# Changing a minibinder against cyclic pyranopterin monophosphate synthase

The target was cyclic pyranopterin monophosphate synthase.

Target sequence: MELTHFNEEGRARMVEVTEKQETVRTAVAAGEITMRPETLELILDKKVAKGDVLAVAQVAGIMAAKKTGDLIPMCHPLNLTGVDISFTIKVPDTIEAKAKVTCVGKTGVEMEALTAVSVTLLTIYDMVKAVEKGMVIKNIRLLEKTGGKSGDYRREE

Starting binder sequence: GERTVDFPADTTPEQVQEAQREAGMSPAELGELSFSARPDRLTMHVPADIDDETLAALRRYAERLRR

This is the structural model for those sequences.
Amino acid sequence: MELTHFNEEGRARMVEVTEKQETVRTAVAAGEITMRPETLELILDKKVAKGDVLAVAQVAGIMAAKKTGDLIPMCHPLNLTGVDISFTIKVPDTIEAKAKVTCVGKTGVEMEALTAVSVTLLTIYDMVKAVEKGMVIKNIRLLEKTGGKSGDYRREE
Amino acid sequence: GERTVDFPADTTPEQVQEAQREAGMSPAELGELSFSARPDRLTMHVPADIDDETLAALRRYAERLRR
Repeated sequence: MELTHFNEEGRARMVEVTEKQETVRTAVAAGEITMRPETLELILDKKVAKGDVLAVAQVAGIMAAKKTGDLIPMCHPLNLTGVDISFTIKVPDTIEAKAKVTCVGKTGVEMEALTAVSVTLLTIYDMVKAVEKGMVIKNIRLLEKTGGKSGDYRREE
Repeated sequence: GERTVDFPADTTPEQVQEAQREAGMSPAELGELSFSARPDRLTMHVPADIDDETLAALRRYAERLRR
């Protein structure tokens, strides 16, 4: 004799809750800002009047990742467990920013990573625009994501 | 371990810039920074060869931001 409708509904409900349990989710995004080689030298030599461009941009990107739910209307606000932002200098004229974002949740964090990179690069532009207005932000893209039900993503380059 | 400075989680870019200025960070030290955020803190990762007085100044600034 099978248990009543309550027992199966209770078990089905517990399984559904278990299937919706939070997982560790990670996303890595990257983007670039290009400029004249002379402008890049000013940034690296810390000769820009507004201060340490790269450090300020990293902090701005971290703040933006935390605020993505306020900026992207369809994004659910998330409690991020990590945001890490780094740069690669591509000689002679390019700074690449990368953001790795981690969360425990039911949705991925690719928008948080993309937003972090975007604001990092916008902050570089804003601090340096008195020197060069012609800088180009480009190639903002997702590099990888993990922890989703559909499997991992990794960009081939 | 790693040489780090922990700031409050809600530290702003302007506050980081002020901390660096008050500490007198050299261009070499500034160029090797990275940042990571956790729910309760913003961590600045400083170069392993950072001057001890500079590191102490950064930490004093971070402490002043706490209530």

All structures and binding outcomes here were computational predictions, and none was measured.

Trial 1. The change L30M replaced Leu30 in the binder's second helix, whose contacts were unknown because the starting design could not be placed reliably on the target. The modelled interaction got stronger. The binder now had a defined pose, with Met30 against the target's Lys46 and Asp52. Methionine is longer and more flexible than leucine, which may have let it fit along those side chains. This variant became the parent sequence.

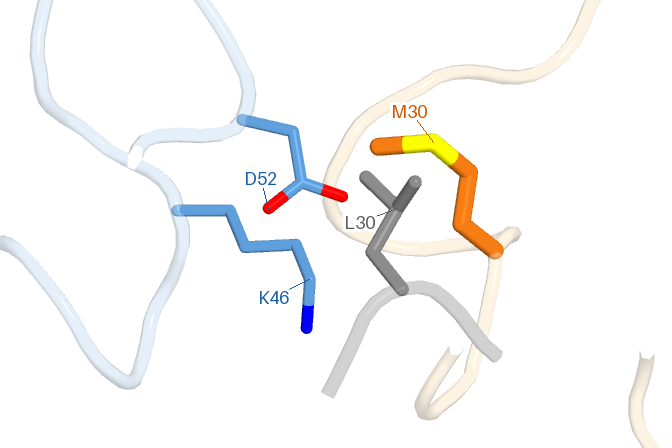
L30M beside target Lys46 and Asp52, with the old side chain in gray, the new one in orange and target residues in blue. In every panel, a dashed line is a polar contact in that particular model; the text follows the consensus of the predictions, so the two can differ.

Trial 2. Pro39, in a binder loop, rested on the target's Thr81, and P39L exchanged it for leucine. The calculation disfavored this change. No dependable pose remained to show new contacts or explain the loss.

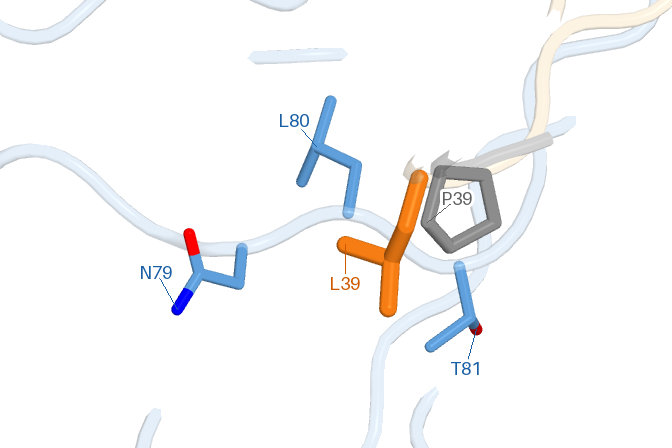
P39L with target Asn79, Leu80 and Thr81.

Trial 3. P39F put an aromatic ring in place of the same proline next to target Thr81. It was predicted to be harmful. The binder's placement again became uncertain, suggesting that a larger hydrophobic side chain was not enough to improve this contact.

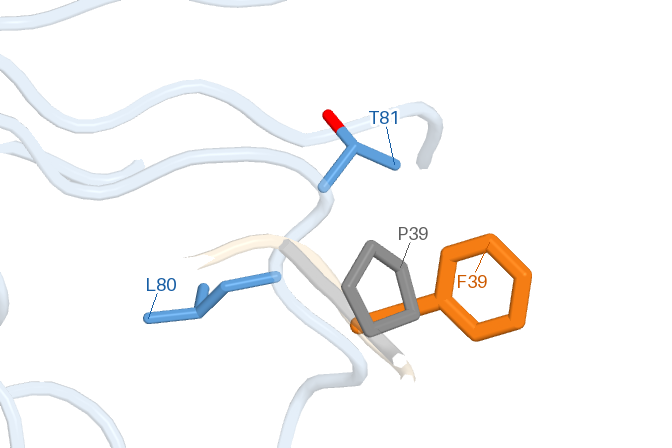
P39F near target Leu80 and Thr81.

Trial 4. A37E altered the binder's second strand, where Ala37 touched target Ile62 and shared a backbone-to-backbone hydrogen bond with target Val83. The modelled interaction got much weaker, and no clear pose emerged. A long, charged glutamate probably fitted poorly where the two backbones met beside a nonpolar residue.

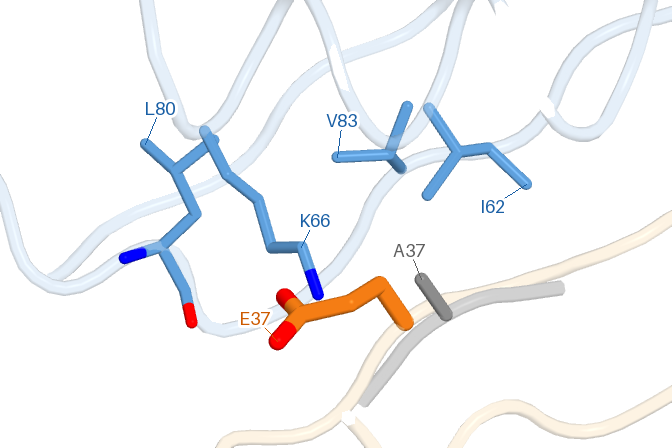
A37E among target Ile62, Lys66, Leu80 and Val83.

Trial 5. On the same binder strand, Arg38 lay against target Gly82 and formed a salt bridge with target Asp84. Changing it to asparagine, R38N, was disfavored by the calculation and left the pose unresolved. A short, neutral side chain cannot supply that charge pairing, which may explain the result.

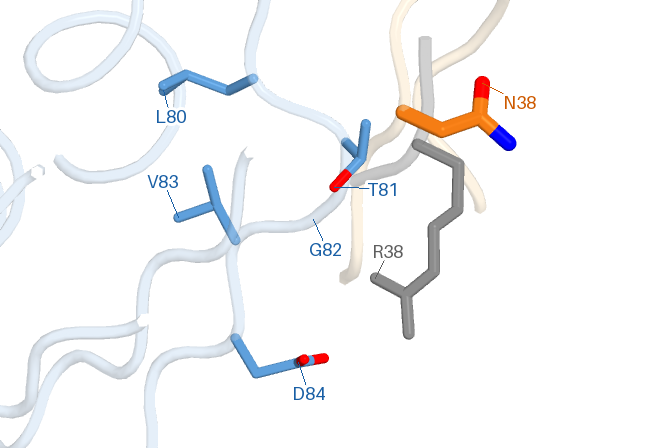
R38N alongside the target stretch from Leu80 to Asp84.

Trial 6. L42K introduced lysine into the binder's third strand, where Leu42 contacted Val59 and Ile62 on a target helix. This was predicted to be very harmful, and the binder could no longer be positioned reliably. The likely cost was pressing a charge against a hydrophobic patch.

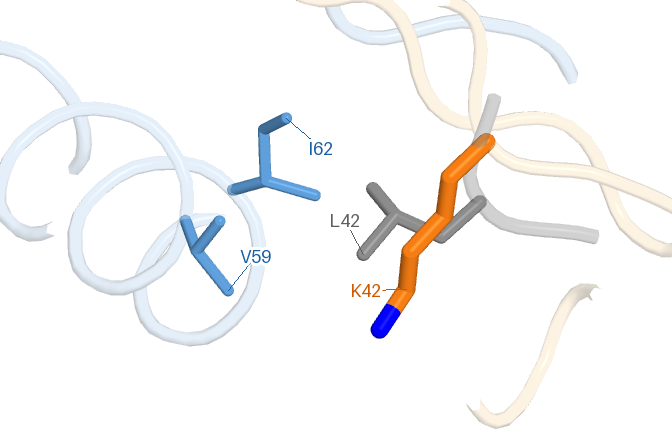
L42K with target Val59 and Ile62.

Trial 7. Ser34, in the binder's second strand, only grazed target Gln58. With S34D, the modelled interaction got weaker and the pose became uncertain. So light a contact did little to explain the outcome, although aspartate is harder than serine to pull away from water.

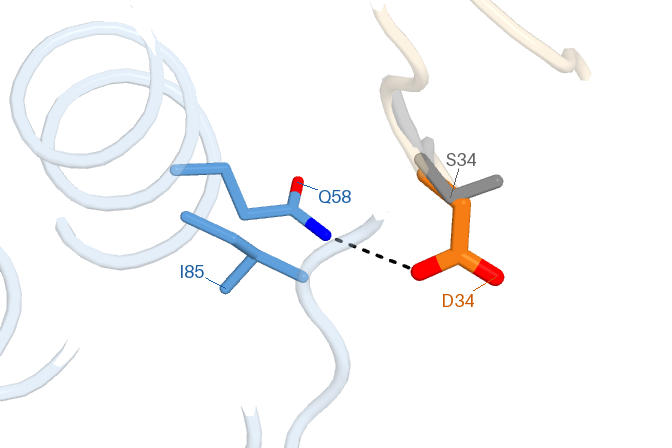
S34D near target Gln58 and Ile85.

Trial 8. G31E, F35N and R38Y were made together. Gly31 in the binder's second helix had brushed target Lys46, Phe35 in its second strand had covered target Ala55, Gln58 and Val59, and its Arg38 had met target Gly82 and Asp84. The calculation strongly disfavored the combination, which had no trustworthy pose. Losing both an aromatic contact and a salt bridge was a plausible cause, but the individual effects could not be separated.

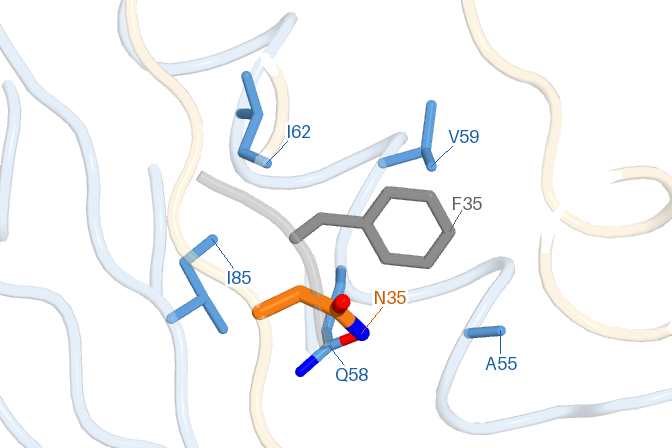
F35N with target Ala55, Gln58, Val59, Ile62 and Ile85.

Trial 9. F35D changed only the binder's Phe35, swapping the ring on target Ala55, Gln58 and Val59 for aspartate. The predicted effect was very harmful, with no settled placement for the binder. This largely nonpolar stretch of helix probably needed a hydrophobic partner, which a small, charged side chain could not provide.

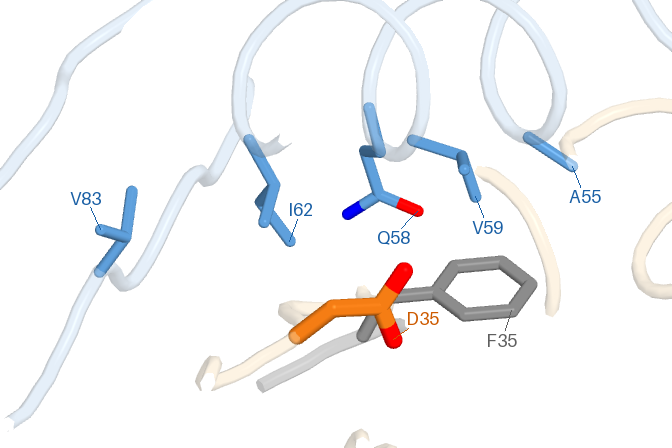
F35D beside target Ala55, Gln58, Val59, Ile62 and Val83.

Trial 10. Val16, in the binder's first helix, touched target Val59, and V16L enlarged it by one carbon. The modelled interaction became far weaker, leaving no reliable view of the new contacts. Both residues are hydrophobic, so the problem was probably shape: leucine reaches farther and branches at a different point.

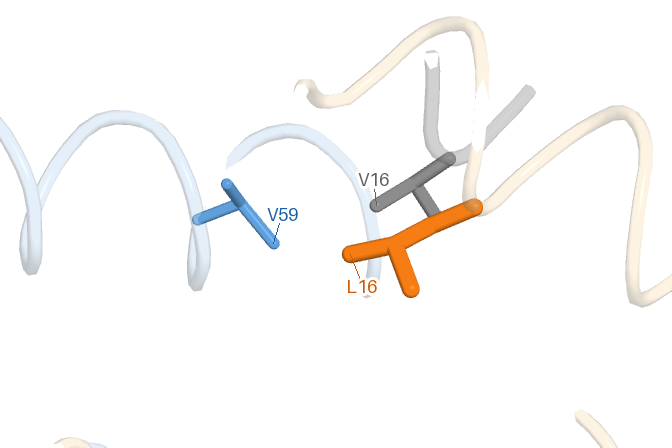
V16L next to target Val59.

Trial 11. A37G removed the methyl group of binder Ala37, the residue that touched target Ile62 and paired with the backbone of target Val83. The change was predicted to be helpful. Gly37 kept the hydrogen bond but gave up the Ile62 contact. Elsewhere, binder Thr12 reached target Met63, while binder Arg38 lost contact with target Gly82. Removing the side chain may have let the binder settle at a better angle. A37G joined L30M in the parent sequence.

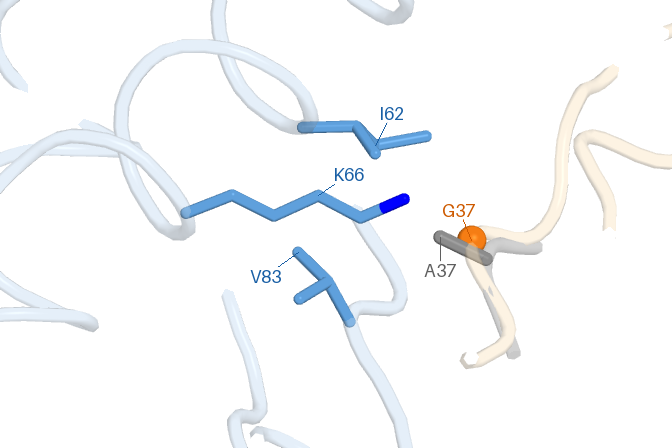
A37G with target Ile62, Lys66 and Val83.

Trial 12. Q20M changed the binder's first helix, while A28E and G31Q changed its second. Gln20 had hydrogen-bonded to target Asp52, Ala28 had no consistent partner, and Gly31 had only skimmed target Lys46. Together, the changes made the modelled interaction much stronger. Met20 lay against target Asp52 and Ala55, and Glu28 formed a salt bridge with target Lys46. Gln31 hydrogen-bonded to the target backbone at Leu44 and Asp45 while touching Leu44 and Gly51. The binder also gained a hydrogen bond from Gln17 to target Asp52, and contacts from Pro27 to target Val48 and from Met30 to target Gly51. A broader grip around this target loop was the likely benefit, though no single change could be credited. All three entered the parent sequence.

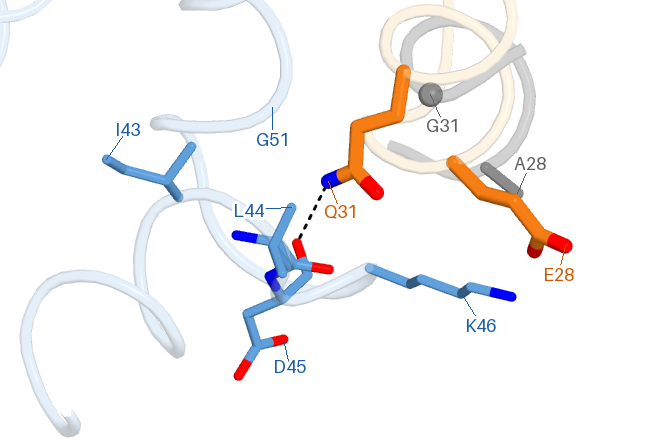
G31Q and A28E with target Ile43, Leu44, Asp45, Lys46 and Gly51.

Trial 13. F35R, S36N and P39E altered the binder's second strand and the loop after it. Phe35 had covered target Ala55, Gln58 and Val59, with a backbone hydrogen bond to Gln58. Ser36 had hydrogen-bonded to target Asp84, and Pro39 had touched target Thr81. The set was heavily disfavored by the calculation and gave no convincing pose. Trading the ring for a charge may have hurt, as it appeared to with F35D, but the other changes could also have contributed.

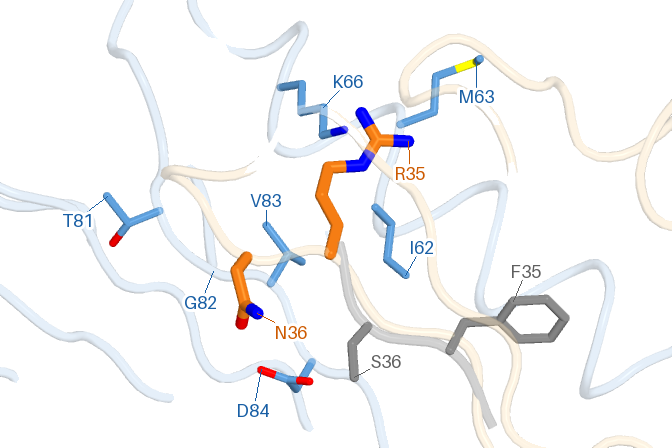
F35R and S36N, laid onto the parent sequence's pose, with target Ile62, Met63, Lys66 and Thr81 through Asp84.

Trial 14. F35Y added just a hydroxyl group to the binder ring that sat on target Ala55, Gln58 and Val59. It was predicted to be very harmful. Tyr35 still touched those residues, but the backbone hydrogen bonds from binder positions 33 and 35 to target Gln58 disappeared, as did the bond from binder Gln31 to target Asp45. Making room for the hydroxyl may have shifted the binder enough to break them.

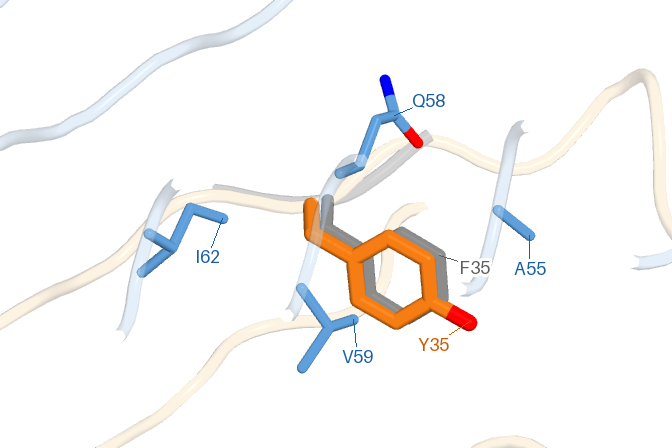
F35Y against target Ala55, Gln58, Val59 and Ile62.

Trial 15. Pro13, in the binder's first helix, nestled against target Val59, Ala60 and Met63. After P13M, the modelled interaction was much weaker and the binder's position was unclear. Compact, rigid proline probably suited this close approach between helices better than a long, flexible methionine.

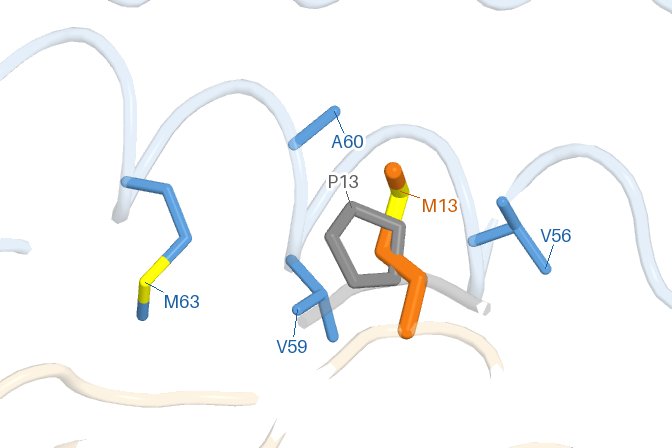
P13M with target Val56, Val59, Ala60 and Met63.

Trial 16. G37Y placed tyrosine at binder Gly37, whose contact was the backbone hydrogen bond with target Val83. The calculation strongly disfavored it. Tyr37 kept that bond and touched target Ile62, Lys66, Leu80, Gly82 and Val83. However, binder Pro27 lost target Val48, and binder Glu28 lost its packing and salt bridge with target Lys46. The added bulk may have levered the second helix away from the target, consistent with glycine faring best among the residues tried here.

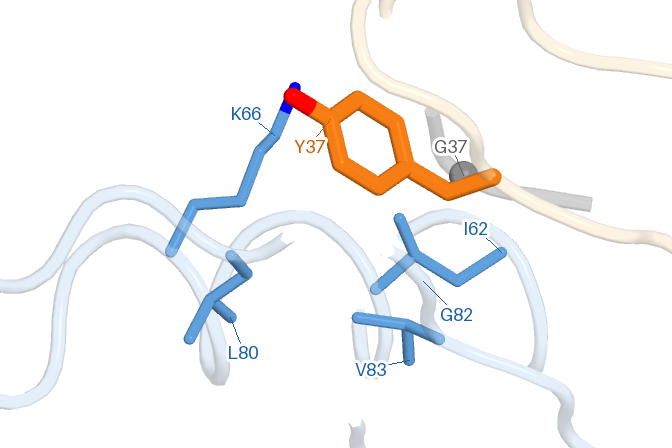
G37Y among target Ile62, Lys66, Leu80, Gly82 and Val83.

Trial 17. V16I, L33Y and L42Y came together. In the binder, Val16 had touched target Val59, the loop residue Leu33 had made a backbone hydrogen bond to target Gln58, and Leu42 had contacted target Val59 and Ile62. The modelled interaction got far weaker, with no dependable pose. Each side chain grew, so crowding was a possible cause, although it could not be assigned to one position.

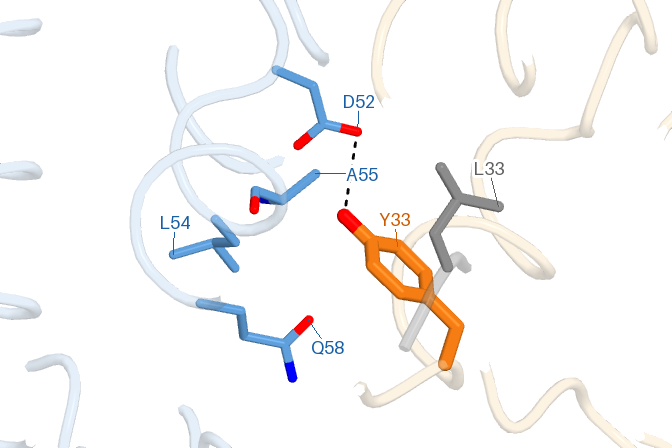
L33Y near target Asp52, Leu54, Ala55 and Gln58.

Trial 18. P39I put isoleucine in place of the binder's loop proline on target Thr81. It was predicted to be harmless, leaving the interaction about the same, and the parent sequence was kept. Ile39 preserved the Thr81 contact. The contacts did not explain why it fared differently from leucine and phenylalanine, which had been tried in an earlier parent sequence.

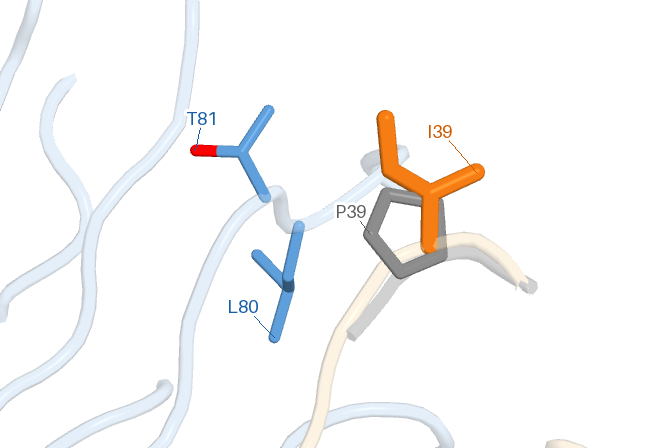
P39I beside target Leu80 and Thr81.

The best design overall came from trial 12 and carried Q20M, A28E, L30M, G31Q and A37G. It had a confidently predicted interface and a much stronger modelled interaction than the starting design.

Final binder sequence: GERTVDFPADTTPEQVQEAMREAGMSPEEMQELSFSGRPDRLTMHVPADIDDETLAALRRYAERLRR

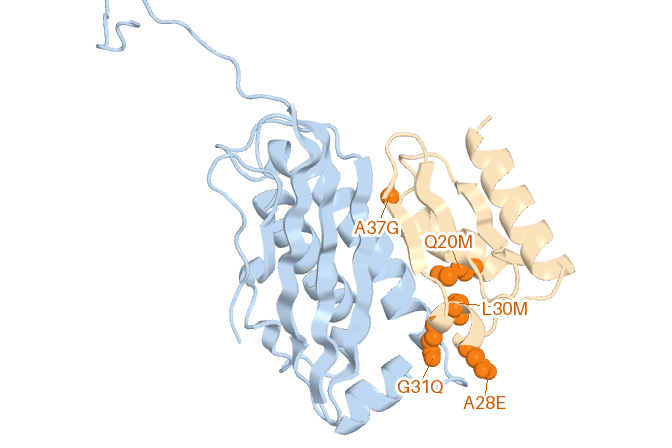
The whole final complex, with the target in pale blue, the binder in pale orange and side chains that differ from the start as orange spheres.

The predictions favored a closely fitted hydrophobic center against the target helix from Ala55 to Met63, supplied by binder Pro13, Val16, Phe35 and Leu42 and supported by backbone hydrogen bonds to target Gln58. Along the target strand, they favored a binder glycine at position 37 pairing with target Val83, and retained binder Ser36 and the positively charged Arg38 as partners for target Asp84. Binder position 39 accepted proline or isoleucine. Around target Leu44 to Asp52, they favored a flexible binder Met30 and, as a group, Met20, an acidic Glu28 facing target Lys46 and a Gln31 able to hydrogen-bond to the target backbone.

The calculation disfavored the charges tried at binder positions 34, 35, 37 and 42, the loss of Arg38, and larger side chains at positions 13, 16, 35 and 37. In the center of this interface, even one extra carbon or hydroxyl group was predicted to be very harmful.